The target is the protein component of ribonuclease P from Desulfurella, or possibly one domain of it. The binder is a nanobody of 123 residues, numbered sequentially rather than by an antibody scheme.

Target sequence: MGNLKFDFERINKSKEFTYLYNEGRRYVSVFFIVFLKKDASYAKRVGVVASKKIGKAVLRNKAKRRMKEVMRLSKEYIKAGTSIVLVARKPVITADFKLLIETFQNILEKFYQYEDNKQNS

Starting nanobody: QVKLEESGGGSVQAGGSLRLSCAASGHIDNPLPWGWFRQVPGKEREGVARIMVSRGSTWYADSVRDRFTISQDNAKNTVYLQMNSLKLEDTAIYYCTLLLFNVNGSPSNLQVWGQGTQVTVSS

Computed backbone of the complex, before any changes:
Amino acid sequence: MGNLKFDFERINKSKEFTYLYNEGRRYVSVFFIVFLKKDASYAKRVGVVASKKIGKAVLRNKAKRRMKEVMRLSKEYIKAGTSIVLVARKPVITADFKLLIETFQNILEKFYQYEDNKQNS
Amino acid sequence: QVKLEESGGGSVQAGGSLRLSCAASGHIDNPLPWGWFRQVPGKEREGVARIMVSRGSTWYADSVRDRFTISQDNAKNTVYLQMNSLKLEDTAIYYCTLLLFNVNGSPSNLQVWGQGTQVTVSS
């Protein structure tokens, strides 16, 4: 059972990931890449990705667990109608966890500032 | 292209105080935390303190909590580390570091380090 089950809709289909990779706004940090897109729905939709470039299955699973927990602890920072994919980079596995949370939340704030400015123009 | 320059290091007796400064030059796009690491020769670098530029929220290592204070002056692109009640174990090379993120951009140049400044605490 994932920690995200009751707060979020899960992104798990290839087409949904591809859509966000192509249409989402891309934020690149040392720890992860964040793809964000807002729409008119009320759902908060989330997915995590750790490719074989991260390492063997144990390391990929650790990266996914840490990113899921970052999103869970950031749920009050995520507005309705937001779709999010986090793509692991190797440092996410060992980084200070509070730093991961602060990084993700700062990126969210930047994204929503961008979205608010777009709507006002 | 962003460069960090530390200053304020030196020698001080135990119980004394020092203030480190870290000035950034160049354009800073999308800053994340500014912070300080320290390194005792022969050991791994350890985190000391950081501040999230946009929020002002701070973090401190347990070994320095309540003795060190990190602050920022965004107008001068500078972060400070006030070090009070210094102990012998605070002797180290102190490094300033800045994390960034890019919007629709390259995954390069996301972490910047200064060259370090020596802090020496004597009895």

The site spans a target strand (Arg25 to Val28), the loop after it (Ser29 to Phe31), and a helical face from Lys98 to Lys110, with Arg89 and Asp96 nearby. The nanobody's CDR3 follows the strand and reaches the helix, which CDR1 and CDR2 also meet. All structures and binding outcomes here are computed, not measured.

## Candidate 1: T58P + L99S

T58P + L99S gives a large predicted loss against the starting design, the initial running best. Binder Thr58 only grazes target Lys98, whereas binder Leu99 rests against target Phe31 and Leu99. The variant cannot be placed reliably. Serine may remove a hydrophobic anchor, or proline may distort CDR2.

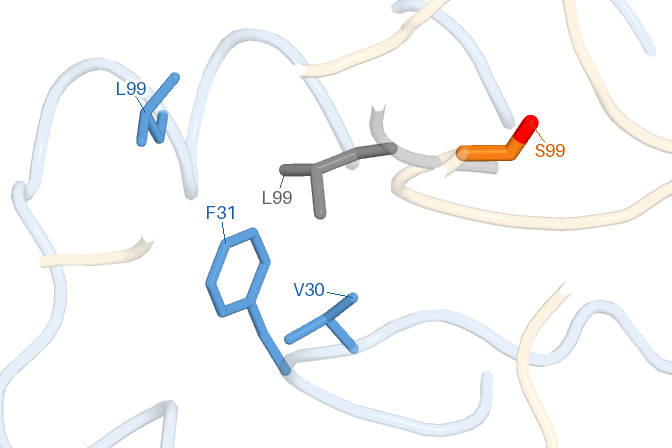
L99S near target Val30, Phe31 and Leu99, with the old side chain gray, the new one orange and target residues blue. These views use one predicted model apiece and draw its polar contacts as dashes; the text follows the consensus of the predictions, so the two can differ.

## Candidate 2: L110F

L110F is predicted to be very harmful. In CDR3, Leu110 lies against target Val28, Ser29 and Val30; with phenylalanine, no dependable binding mode emerges. A rigid ring may not fit where branched leucine does.

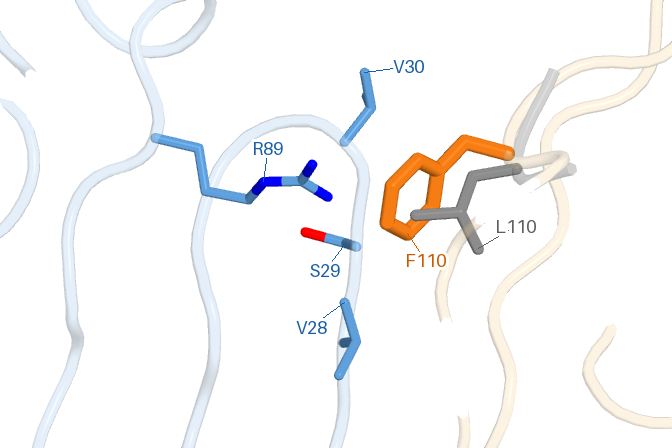
L110F beside target Val28, Ser29, Val30 and Arg89.

## Candidate 3: L99P

L99P comes out far behind in the prediction, and its placement is uncertain. Proline probably cannot match leucine's reach toward target Phe31 and Leu99, and it also constrains the CDR3 backbone.

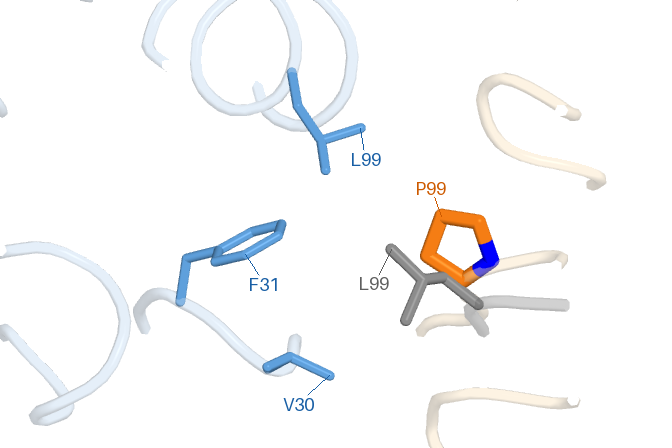
L99P near target Val30, Phe31 and Leu99.

## Candidate 4: P31A + V103K

P31A + V103K is predicted to weaken binding greatly. Binder Pro31 brushes target Asn106, and binder Val103 sits against target Arg25 and Tyr27. No reliable complex results. Lysine beside arginine could be repelled, but losing proline could also loosen CDR1.

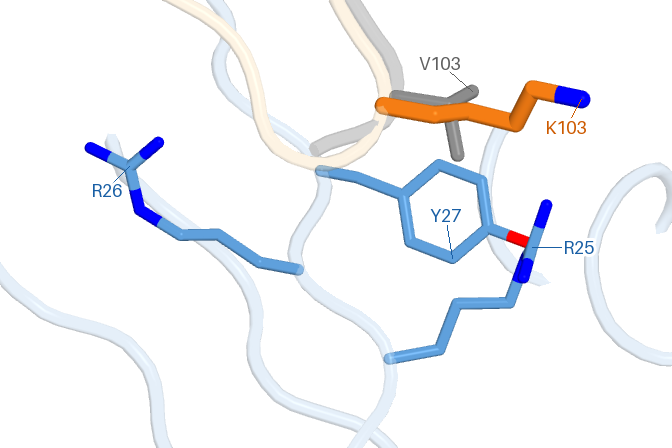
V103K with target Arg25, Arg26 and Tyr27.

## Candidate 5: N102S + L110P

N102S + L110P is predicted to be strongly deleterious, leaving the binding mode unresolved. Binder Asn102 bonds to target Val28 backbone to backbone, which serine could also do. Losing Leu110's cover of target Val28 to Val30 is the likelier cause, though it is not isolated.

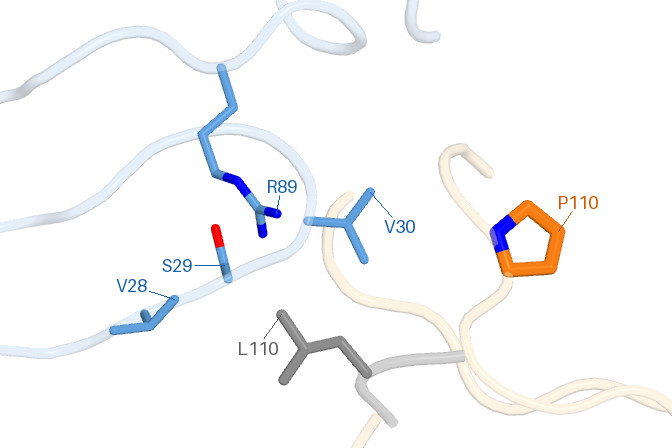
L110P, overlaid on the earlier design's pose, by target Val28, Ser29, Val30 and Arg89.

## Candidate 6: N102L + N104E

N102L + N104E yields a predicted gain and becomes the running best. Both positions keep their backbone hydrogen bonds, to target Val28 and Arg26 respectively. Glu104 adds contact with target Arg25, and binder Leu99 now reaches target Val30. An acidic side chain plausibly suits this arginine-rich strand, but no salt bridge appears, and neither change can take sole credit.

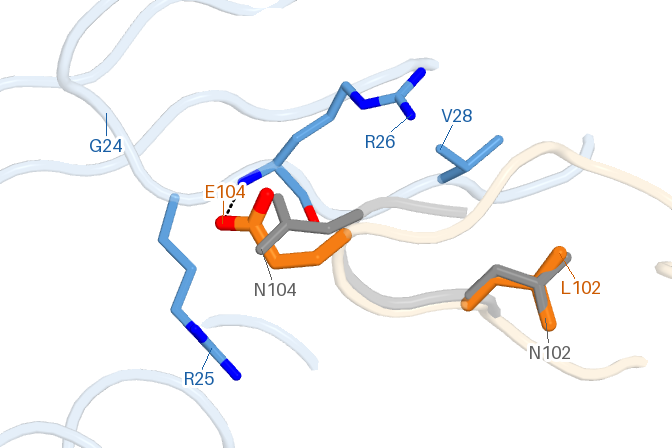
N104E and N102L along target Gly24, Arg25, Arg26 and Val28.

## Candidate 7: L102F + V103L

L102F + V103L falls far behind the new running best in the prediction. Phe102 retains the backbone bond to target Val28, and Leu103 touches target Arg25 as well as Tyr27. However, binder Asn30 loses its hydrogen bond to target Lys110, Glu104 leaves target Arg25, and binder Leu99 shifts from target Val30 to target Leu99. The added bulk may displace the loops.

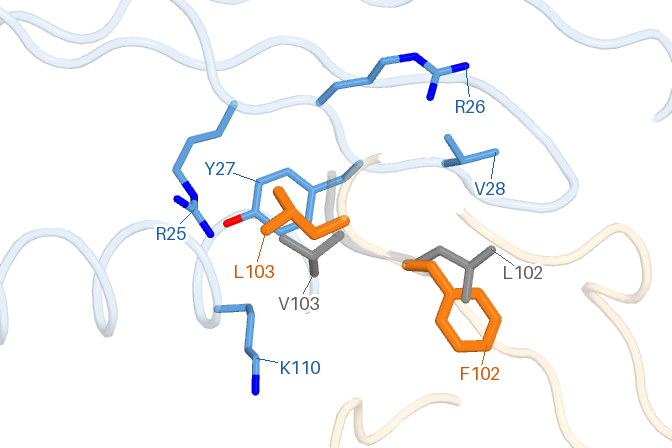
V103L and L102F among target Arg25, Arg26, Tyr27, Val28 and Lys110.

## Candidate 8: L99K + L100I

A large predicted loss follows L99K + L100I. Binder Leu99 contacts target Val30 and Phe31, while Leu100 only skims target Val28 and Ser29. The variant finds no trustworthy orientation. A charge in this hydrophobic patch is probably costly, although isoleucine may contribute.

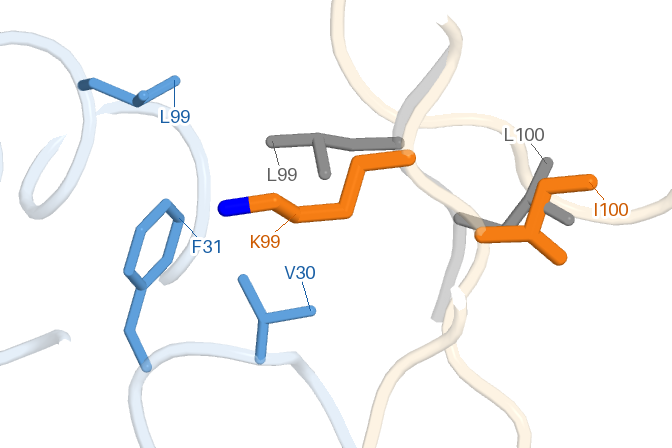
L99K and L100I, overlaid on the earlier design's pose, near target Val30, Phe31 and Leu99.

## Candidate 9: L32I

L32I is predicted to weaken binding sharply. In CDR1, Leu32 fits against target Thr103 and Asn106, but isoleucine keeps only a faint contact with Asn106. Binder Ser57 also loses a hydrogen bond to target Glu102. Branching nearer the backbone seems to suit this helical surface poorly.

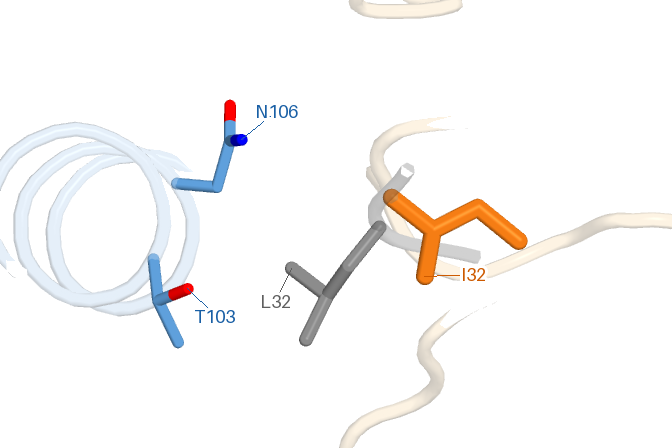
L32I facing target Thr103 and Asn106.

## Candidate 10: F101L

F101L is predicted to be harmful. Binder Phe101 lies among target Tyr27, Ser29, Ile107 and Lys110, between strand and helix. Leucine retains these neighbors and adds Val28, while binder Leu99 leaves target Val30. The contacts alone hardly explain the loss; a flat ring may fill the space better.

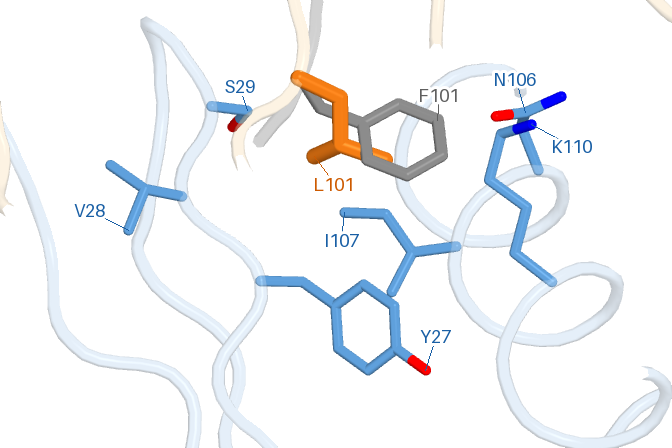
F101L amid target Tyr27, Val28, Ser29, Asn106, Ile107 and Lys110.

## Candidate 11: R55Y

R55Y is predicted to be highly deleterious, with no dependable docking. In CDR2, Arg55 lies along target Gln105, hydrogen-bonds to it and forms a salt bridge with target Glu109. Uncharged tyrosine cannot supply that bridge, which likely matters.

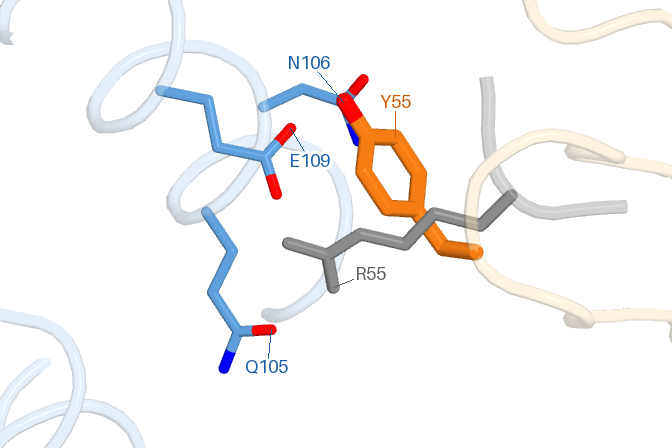
R55Y, overlaid on the earlier design's pose, by target Gln105, Asn106 and Glu109.

## Candidate 12: L102A

L102A is predicted to strengthen binding and joins N104E in the running best. Alanine makes the same backbone bond to target Val28 as leucine, so the contacts do not explain the gain. A small side chain may let the strands pair more easily.

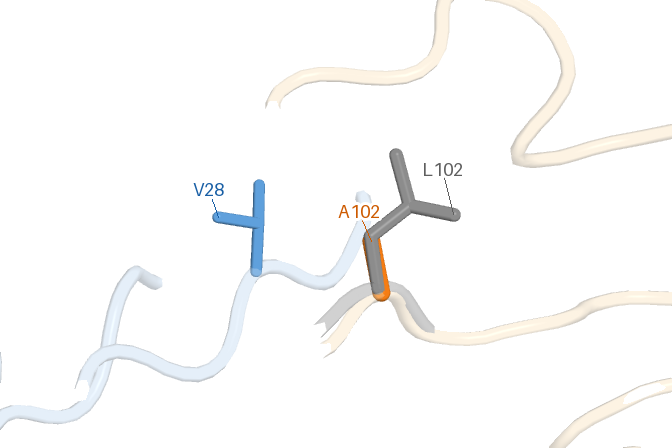
L102A next to target Val28.

## Candidate 13: M52F

M52F is neutral in the prediction and is not kept. In CDR2, Met52 leans on target Glu102; phenylalanine does too and also reaches target Leu99. There seems to be room for a ring, but little reward.

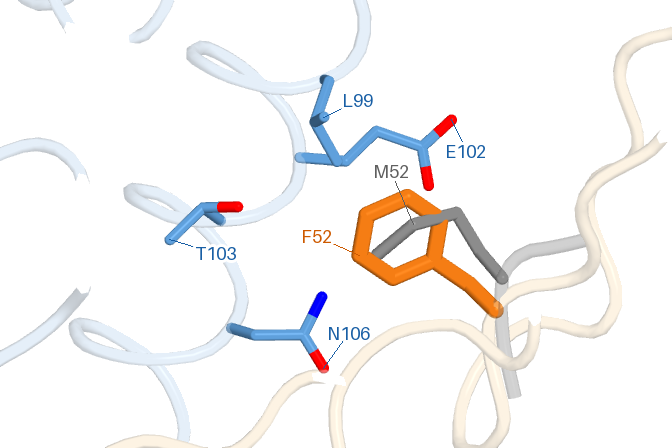
M52F with target Leu99, Glu102, Thr103 and Asn106.

## Candidate 14: L32I

L32I, now made alongside Ala102, comes out behind in the prediction, though less steeply than before. Isoleucine holds target Thr103 but gives up Asn106. Binder Arg55 gains a salt bridge to target Glu102, while Ser57 loses its bond there. Leucine's shape apparently spans both helix residues better.

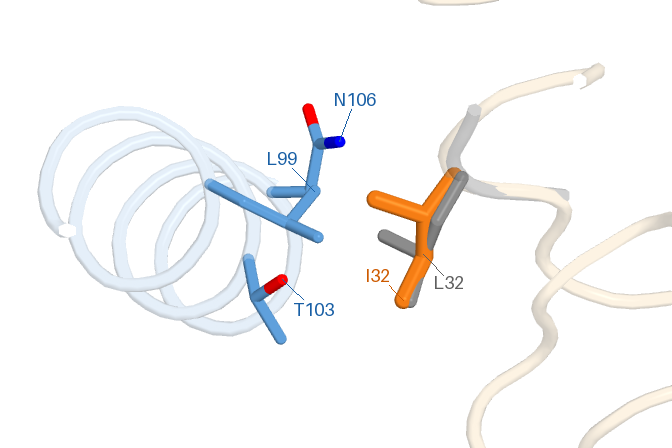
L32I near target Leu99, Thr103 and Asn106.

## Candidate 15: S54A

S54A is predicted to be harmless but no improvement, so serine stays. Its hydrogen bond to target Asn106 gives way to a glancing contact. That bond probably adds little, perhaps because water can satisfy the same groups.

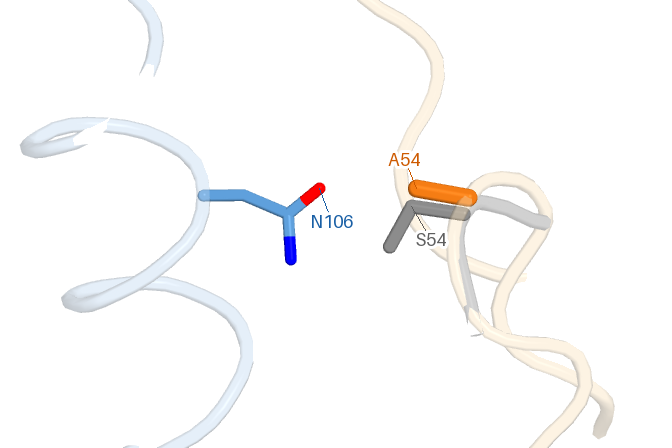
S54A beside target Asn106.

## Candidate 16: D29T + S57Q

D29T + S57Q leaves predicted binding about unchanged and is not adopted. Binder position 29 has no persistent target contact with either residue. Gln57 only brushes target Glu102, to which Ser57 hydrogen-bonds, suggesting that this bond is dispensable too.

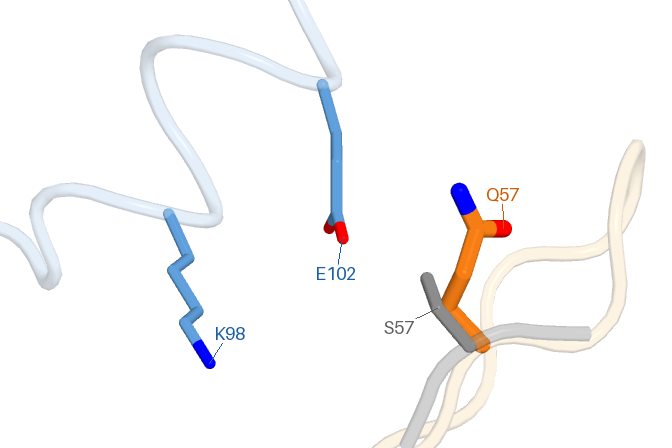
S57Q near target Lys98 and Glu102.

## Candidate 17: L110W

L110W brings a large predicted loss. Tryptophan keeps leucine's contacts with target Val28, Ser29 and Val30 and extends to Arg89. Across the interface, binder Arg50 gains a salt bridge to target Glu102 as Ser57 loses its bond. The large ring may shift the nanobody despite touching more of the target.

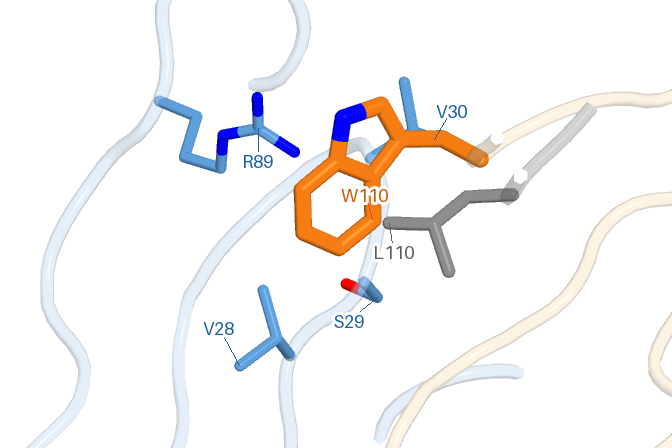
L110W against target Val28, Ser29, Val30 and Arg89.

## Candidate 18: L32S + A102Q

L32S + A102Q is predicted to be very harmful. Gln102 preserves the backbone bond to target Val28, but Ser32 leaves target Thr103 and scarcely reaches Asn106. Binder Leu99 also slips off target Val30. Lost packing at position 32 fits the isoleucine results, although glutamine's bulk may share the blame.

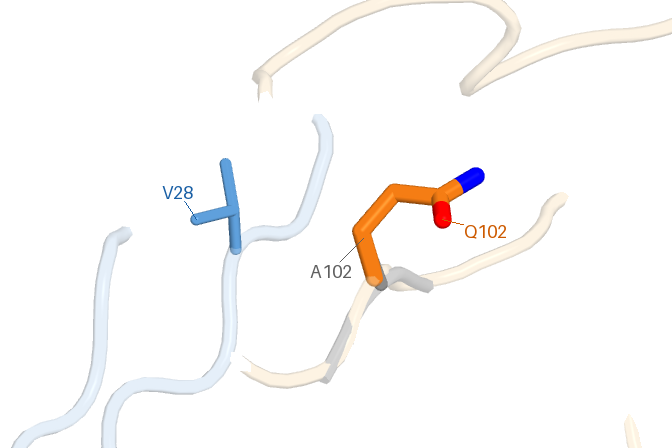
A102Q next to target Val28.

## The resulting design

The best design overall is candidate 12, which differs from the start by N102A + N104E. It comes out far ahead of the start in the prediction, with a confidently modelled interface.

Final nanobody: QVKLEESGGGSVQAGGSLRLSCAASGHIDNPLPWGWFRQVPGKEREGVARIMVSRGSTWYADSVRDRFTISQDNAKNTVYLQMNSLKLEDTAIYYCTLLLFAVEGSPSNLQVWGQGTQVTVSS

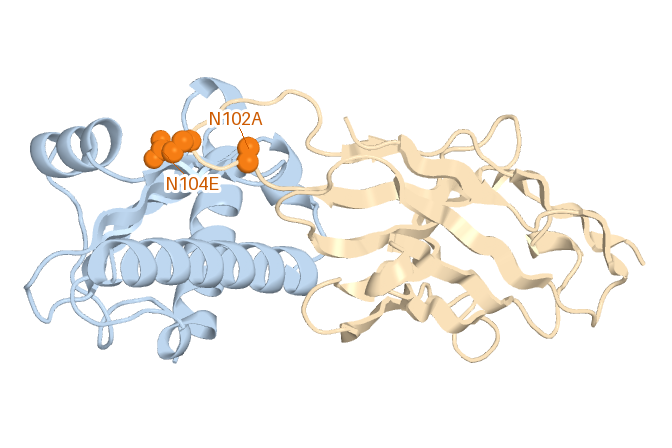
The final complex, with the target pale blue, the binder pale orange and side chains that differ from the start as orange spheres.

## What the target wants

Along the target strand, the predictions favor backbone hydrogen bonds from binder positions 102, 104 and 105 to Val28 and Arg26. Alanine is preferred over leucine at 102. Glutamate at 104 and valine at 103 belong to the best design, though neither position is tested alone.

The predictions also favor closely matched hydrophobic side chains in the binder: Leu99 against target Val30 and Phe31, Leu110 over target Val28 to Val30, Phe101 between strand and helix, and Leu32 on target Thr103 and Asn106. Binder Arg55 is worth keeping opposite target Glu109. Binder Arg50 also pairs with target Asp96, but is never varied. Positions 29, 52, 54 and 57 appear tolerant of the changes tried.

The changes to avoid are aromatic rings at 110, proline at 99, isoleucine at 32, leucine at 101 and tyrosine at 55. Paired changes also argue, less firmly, against polar residues at 32 or 99, proline at 110, and bulkier or positively charged residues at 103. On this target, predicted binding appears to depend more on side-chain shape than on additional contacts.